# Mutating a minibinder against a Leuconostoc bacteriocin immunity protein

Target, a bacteriocin immunity protein from Leuconostoc: MFKNNDQKFLMSFVSNHANLTDAEKNIISKTLNQLNDQHVSQYREMGLLTHSLQILSLNCKLSTDGLLLLKKLHQKDWFVGILYNLRFLR

Starting minibinder, 87 residues: SSAFKRAEREVKAYLIKYGLKILKEGPKDKKVQLKYINKFADKIEPVLENIMSKAEAKDIATKIKTNPEAQELVLVQALYLGKLALQ

Modelled complex:
């Protein structure tokens, strides 16, 4: 059972998009595993996912399905995510 | 809230502005990266004060100037948004 909308979104996205690369699937899977941990901030993990996909994009390694995911993440909570990640860095 | 959305737009505008400058002057040049990352931090500190305390805004700006992980987050975001703005 998914515990939040982000988990449902990511699981559905993976199931519905057959052209995700192994690198993209691995990044998404790591995010999903972290979202099961109640001690980890949802905003932090979704921000880290966005960051990882942006790196793939800048290296010309993001698939068309990966780009669609990244655009959806960036529309949603990119600012909250980056502020959260900046706030909690040491 | 409207204050939060306004800050989001302003930070995004600065990310695009400095992302474009980094792309033009040398996206892999560490000196170019740090120059514009530092300018970005200075510009967003007062913007962030509209949605958080002055102490919190200063802490974030200081992390962007000094913390390599914060600098990478900013750099990647700026380059991504800068490249999108060129398309």
């Amino acid at each position: 059972m998914f515990k939040n909308n982000d988990q449902k979104f990511l699981m559905s996205f993976v199931s519905n998009h057959a052209n995700l690369t192994d690198a993209e699937k691995n990044i998404i899977s790591k995010t999903l595993n972290q979202l099961n941990d109640q001690h980890v901030s949802q905003y932090r993990e979704m921000g880290l996912l966005t960051h990882s996909l942006q790196i793939l994009s800048l290296n010309c390694k993001l698939s068309t399905d990966g780009l669609l995911l990244l655009k959806k993440l960036h529309q949603k909570d990119w600012f909250v995510g980056i502020l959260y990640n900046l706030r909690f860095l040491r | 809230s409207s204050a939060f959305k306004r800050a989001e737009r302003e930070v995004k505008a600065y990310l695009i502005k400095y992302g474009l400058k980094i792309l033009k002057e040398g996206p892999k040049d560490k000196k170019v990266q740090l120059k514009y990352i530092n300018k970005f931090a200075d510009k967003i500190e007062p913007v962030l004060e509209n949605i958080m305390s002055k102490a919190e805004a200063k802490d974030i700006a200081t992390k962007i100037k000094t913390n390599p992980e914060a600098q990478e987050l900013v750099l990647v975001q700026a380059l991504y948004l800068g490249k999108l703005a060129l398309q």

The site had two main patches. Binder helices 1 to 3 met the target's largely hydrophobic C-terminal stretch, Trp78 to Arg90, while helix 4 lay mostly against a more polar surface around target His51, Gln54 and His74. All structures and binding outcomes here were computational predictions, and none came from an assay. Each step mutated the parent sequence, meaning the best design so far, and was compared with it.

## Step 1

The variant Phe4→Gly, Glu8→Trp, Val11→Tyr and Ile51→Phe showed a predicted loss in affinity. Glycine gave up the packing of binder Phe4 against target Phe79, Val80 and Leu83, and position 8 lost its hydrogen bond to target Trp78. Binder Ala7, Lys12 and Leu15 also lost contact, suggesting that helix 1 had loosened. The starting design remained the parent sequence.

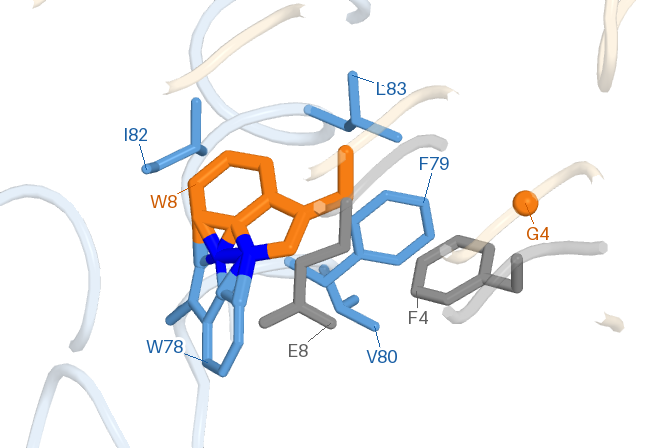
Glu8→Trp and Phe4→Gly near target Trp78, Phe79 and Leu83, with old side chains gray, new ones orange and target residues blue. In every panel, a dashed line is a polar contact in that particular model; only those that persist from model to model count as bonds in the text.

## Step 2

Within the binder, Glu8→Ile, Lys63→Ile and Leu73→Thr sharply decreased predicted affinity. The complex could not be modelled reliably, so the new contacts were unknown. Isoleucine side chains cannot replace the hydrogen bonds that had joined binder Glu8 to target Trp78 and binder Lys63 to the target backbone, a possible cause. The variant was dropped.

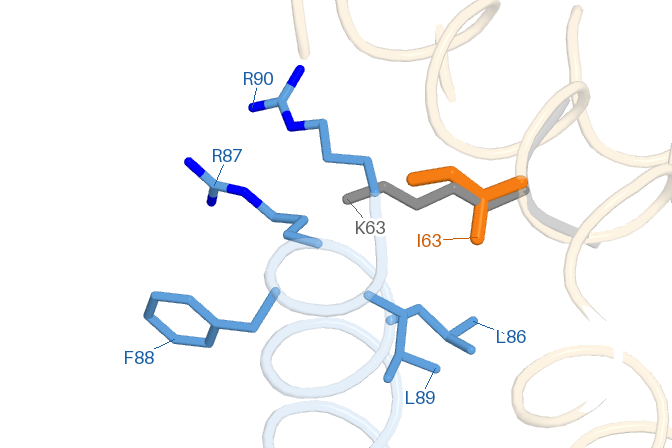
Lys63→Ile beside target residues Leu86 to Arg90.

## Step 3

In silico, Phe4→Tyr and Glu69→Val raised affinity. Tyrosine kept only target Phe79 of its predecessor's partners, valine lay against target Leu89 as glutamate had, and binder Leu81 reached target His74. A nonpolar side chain may have suited the target leucine better than an acid, but the contacts gave no clear explanation. Both mutations were carried forward.

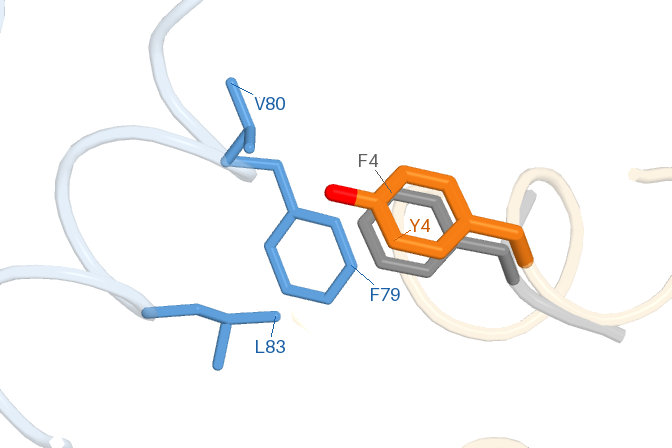
Phe4→Tyr with target Phe79, Val80 and Leu83.

## Step 4

In the model, Tyr4→Phe, Val69→Arg, Glu72→Asp and Gln77→Lys appeared to leave the binder better at binding. The restored phenylalanine regained target Val80 and Leu83, and arginine kept the contact with target Leu89. Aspartate hydrogen-bonded to target His51, where the longer glutamate had only packed, and lysine preserved the bonds to target Gln54 and His74. The new bond and recovered packing may both have helped. This variant became the parent sequence.

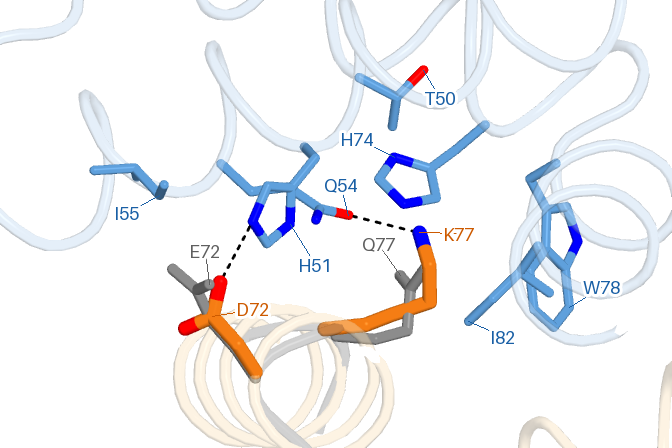
Gln77→Lys and Glu72→Asp among target His51, Gln54, His74 and Trp78.

## Step 5

The combination of Leu15→Phe, Glu49→Lys and Tyr80→Phe gave a computed gain in affinity. The ring at position 15 kept target Trp78 and added Ile82. Without its hydroxyl, the ring at position 80 retained its partners and also met target Leu67. Position 49 made no lasting contact before or after. Broader hydrophobic packing was a plausible cause, and all three mutations entered the parent sequence.

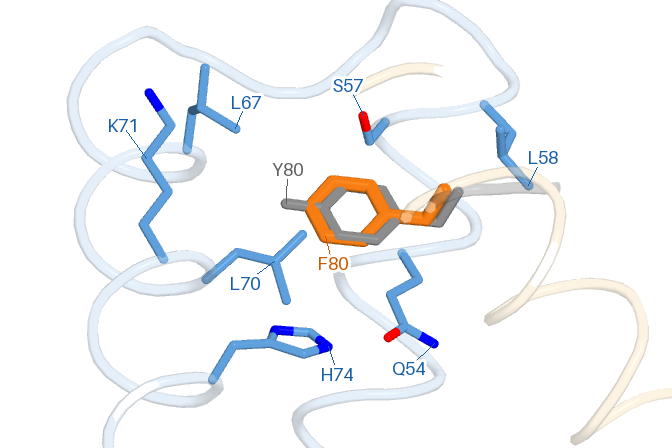
Tyr80→Phe with target Gln54, Ser57, Leu67, Leu70 and His74.

## Step 6

Introducing Lys12→Val and Met52→Phe decreased the binder's predicted affinity. Valine still touched target Trp78, while phenylalanine kept target Leu83 and added Arg87. The contacts did not account for the decline, and neither mutation was kept.

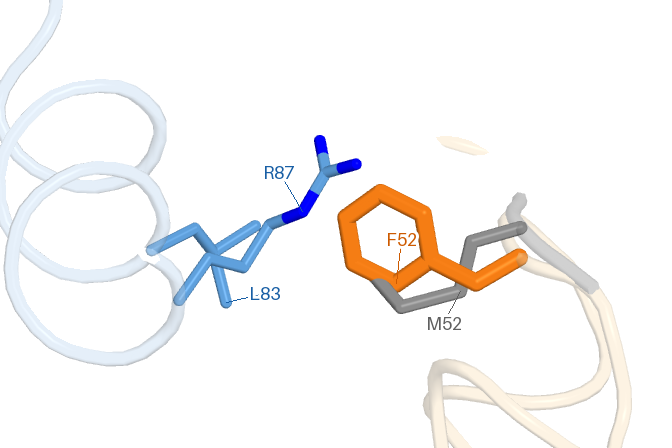
Met52→Phe beside target Leu83 and Arg87.

## Step 7

For the Phe4→Glu, Glu8→Asp and Lys63→Gly variant, modelled binding strength shrank greatly. The binder shifted, and position 4 left target Phe79 and Val80. Aspartate bonded to the backbone of those residues instead of to target Trp78. Glycine lost lysine's hydrogen bonds to the backbone of target Leu86, Arg87 and Leu89, so both ends of the hydrophobic stretch were probably held less well. The parent sequence stood.

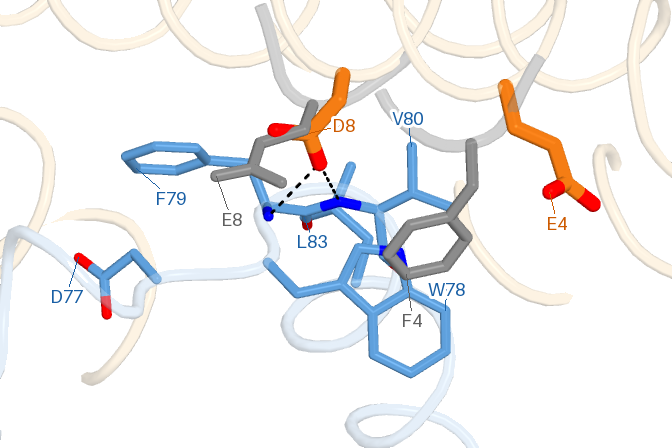
Glu8→Asp and Phe4→Glu near target Trp78, Phe79 and Val80.

## Step 8

In silico, Leu48→Tyr, Arg69→Ile and Phe80→Tyr lowered affinity substantially. Binder Tyr48 packed more fully against target Phe79 and Leu83, and isoleucine retained target Leu89. With its hydroxyl back, position 80 lost target Leu67, mirroring step 5. That suggested a preference for a nonpolar ring, though it hardly explained so large a fall amid the added contacts. The variant was discarded.

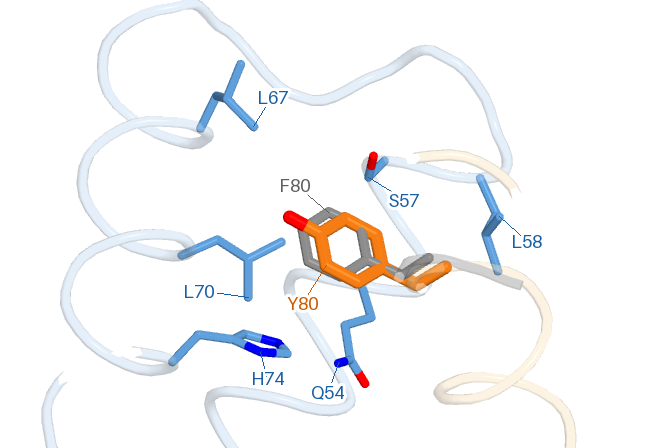
Phe80→Tyr with target Gln54, Leu67, Leu70 and His74.

## Step 9

As modelled, Glu8→Ile and Met52→Gln appeared to leave the binder worse at binding. Isoleucine still lay against target Trp78 and Phe79 but could not hydrogen-bond to the tryptophan, and binder Ala7 lost target Phe79. Glutamine kept the contact with target Leu83. The missing bond or the more polar position 52 could have been responsible. Neither mutation was retained.

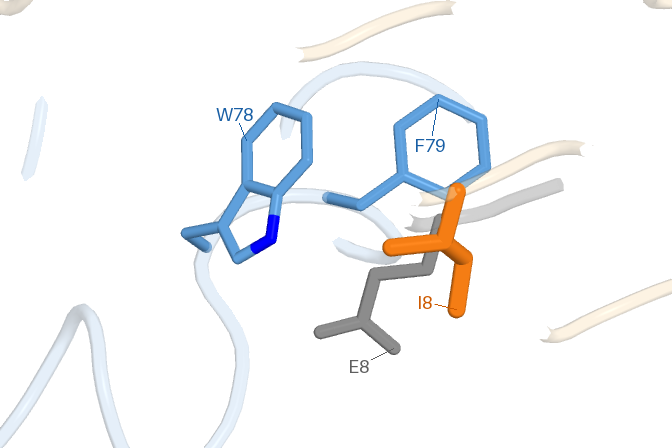
Glu8→Ile beside target Trp78 and Phe79.

## Step 10

The variant Lys63→Phe, Arg69→Phe, Ala70→Met and Leu73→Asp showed a large predicted loss in affinity. Position 63 exchanged its backbone hydrogen bonds for packing against target Leu86, Leu89 and Arg90, position 69 only grazed target Leu89, and binder Lys77 lost its bond to target His74. Methionine packing on target Leu86 and an aspartate bond to target His51 apparently did not compensate. The parent sequence was unchanged.

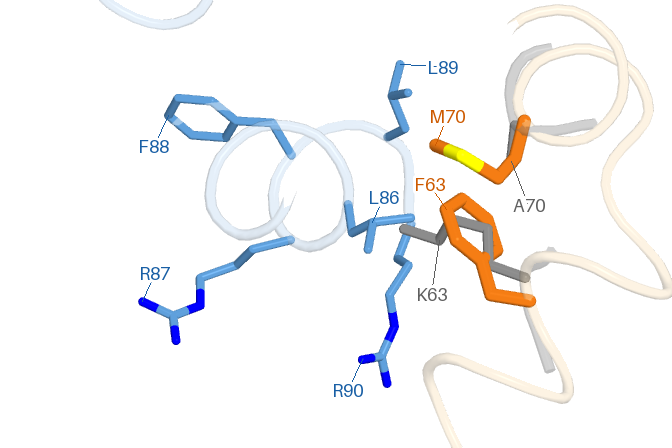
Lys63→Phe and Ala70→Met along target residues Leu86 to Arg90.

## Step 11

Within the binder, Ile64→Tyr, Asn67→Gln, Lys77→Tyr and Leu81→Gln greatly decreased computed affinity. The ring at position 77 rested against target Gln54 and His74 without the hydrogen bonds lysine had made, perhaps because a rigid side chain could not place its donor suitably. Position 64 kept target Leu86, but binder Ile60 lost it, and neither glutamine made much contact. The variant was set aside.

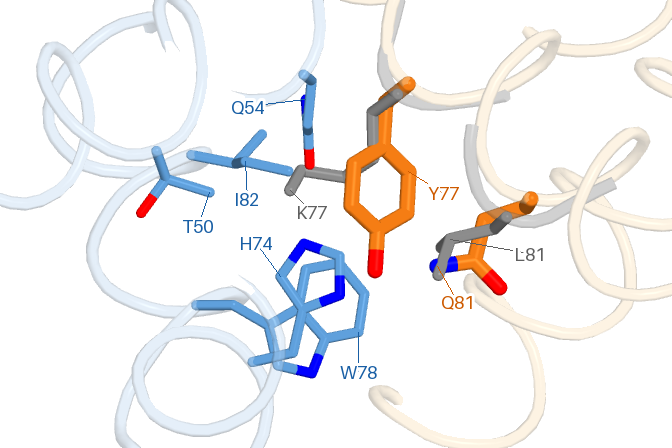
Lys77→Tyr and Leu81→Gln near target Gln54, His74 and Trp78.

## Step 12

With Phe4→Leu, Lys63→Ile and Leu73→Arg, predicted binding strength shrank. Leucine held target Phe79 but not Val80, and isoleucine touched target Arg90 without bonding to the backbone. Arginine gained a hydrogen bond to target His51 while binder Asp72 lost its own, so that exchange probably added little. The parent sequence was retained.

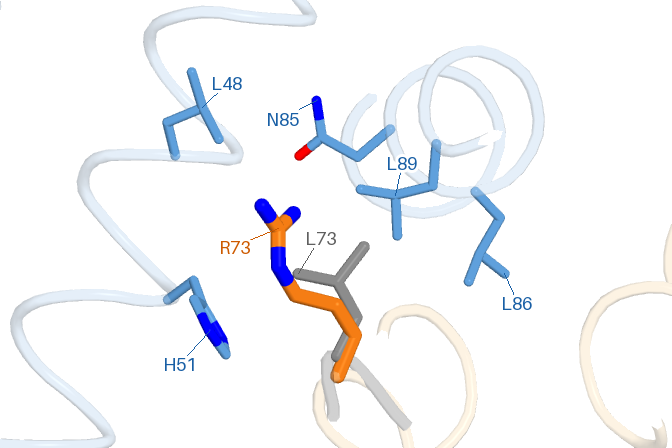
Leu73→Arg with target His51, Asn85, Leu86 and Leu89.

## Step 13

In silico, Glu8→Met and Lys63→Tyr lowered affinity steeply. Both the methionine and binder Phe15 lost target Trp78. Tyrosine kept a backbone bond to target Leu89 but not to Leu86 or Arg87, plausibly because a hydroxyl cannot serve several acceptors as an ammonium group can. Binder Asp59 formed a salt bridge with target Arg90, as it also had in steps 10 and 12, without rescuing the design. Both mutations were dropped.

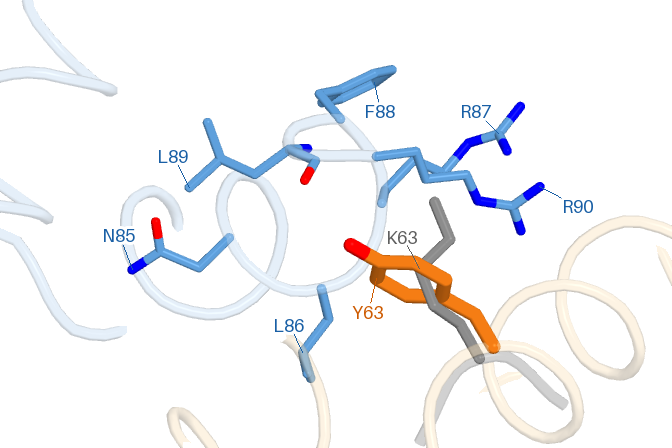
Lys63→Tyr beside target residues Asn85 to Arg90.

## Step 14

In the model, Ile60→Gln and Lys83→Arg appeared to make binding worse. Glutamine still met target Leu86, while arginine kept target Leu58 and added a bond to the backbone of target Ser57. No contact was lost to explain the result, although a polar amide may have been a poorer neighbour for leucine. The parent sequence stayed in place.

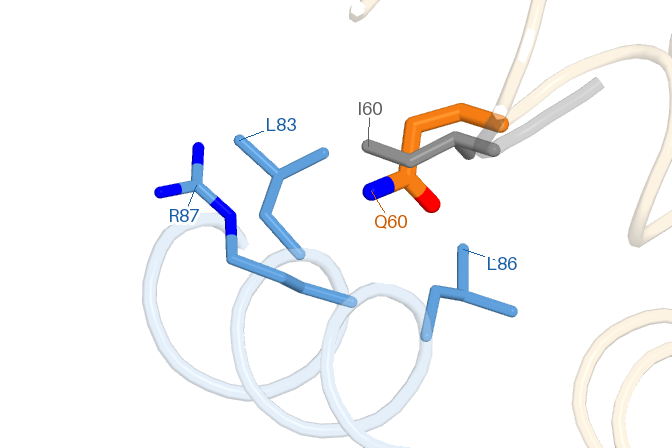
Ile60→Gln with target Leu83, Leu86 and Arg87.

## Step 15

The combination of Val11→Thr, Leu81→Ala and Lys83→Asn gave a large computed loss in affinity. Threonine remained against target Phe79 but brought a hydroxyl to a nonpolar contact. Alanine lost a marginal contact with target His74, and asparagine scarcely reached target Leu58. Binder Lys77 also lost its bond to target Gln54, and binder Phe80 left target Leu67, suggesting a less well seated helix 4. The variant was rejected.

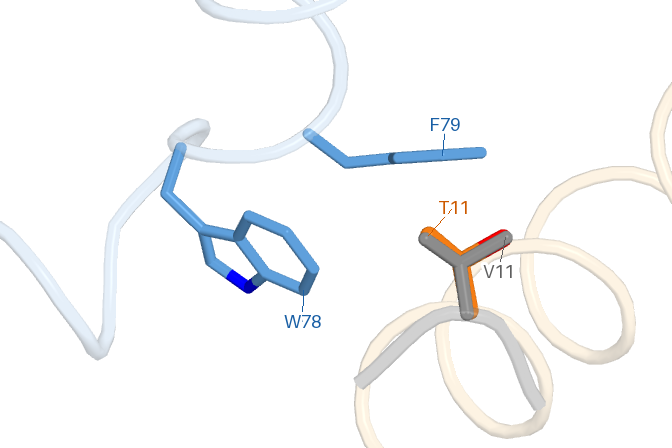
Val11→Thr beside target Trp78 and Phe79.

## Step 16

Introducing Glu8→Trp and Lys77→Ile sharply decreased predicted affinity. Tryptophan lay on target Val80 and Leu83 instead of Trp78 and Phe79, and other helix 1 contacts fell away. Isoleucine made only glancing contacts, with no bonds to target Gln54 or His74. Losing polar anchors in both patches was a likely cause, and neither mutation was kept.

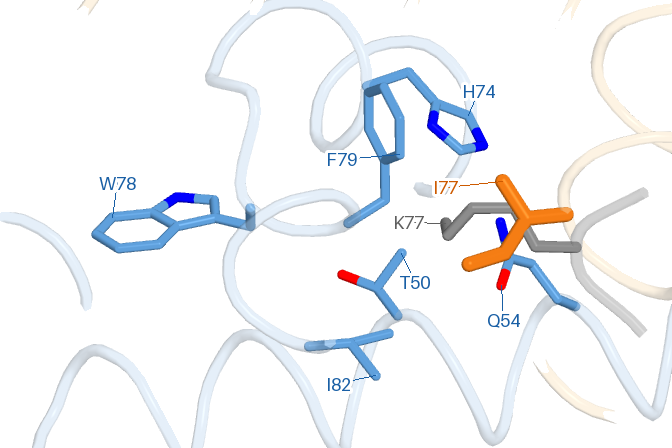
Lys77→Ile among target Gln54, His74, Trp78 and Ile82.

## The best design and what the predictions favored

The best design came from step 5 and was predicted to bind far better than the start. It carried Leu15→Phe, Glu49→Lys, Glu69→Arg, Glu72→Asp, Gln77→Lys and Tyr80→Phe.

Final sequence: SSAFKRAEREVKAYFIKYGLKILKEGPKDKKVQLKYINKFADKIEPVLKNIMSKAEAKDIATKIKTNPRAQDLVLVKALFLGKLALQ

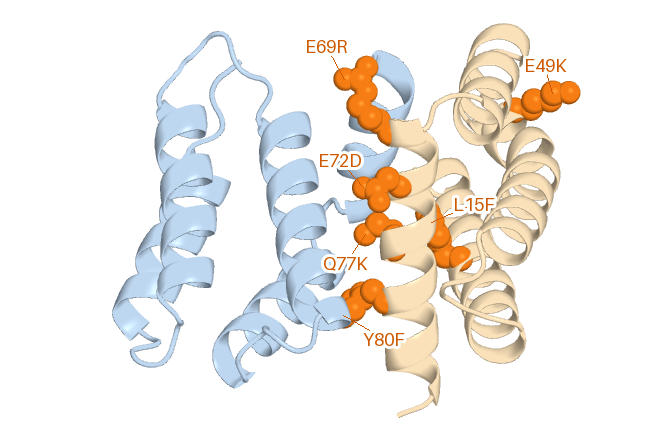
The whole final complex, with the target pale blue, the binder pale orange and side chains that differ from the start as orange spheres.

No mutation was tested alone, so the preferences at individual positions were inferences. The predictions favored nonpolar cover for the target's Trp78 to Leu86 stretch, supplied by aromatic rings at binder positions 4 and 15 together with Val11, Ile51, Met52, Ile60 and Ile64. On helix 4, they favored keeping Val76 against target His51 to Leu58, a long side chain at position 83 reaching target Leu58, and phenylalanine over tyrosine at position 80, near target Leu67.

Around that packing, they favored specific hydrogen bonds: binder Glu8 to target Trp78, binder Lys63 to the target's C-terminal backbone, binder Asp72 to target His51, and a flexible donor such as binder Lys77 to target Gln54 and His74. They disfavored every variant that replaced binder Glu8 or Lys63, removed the ring at position 4, or put tyrosine or isoleucine at position 77, even when new contacts formed elsewhere.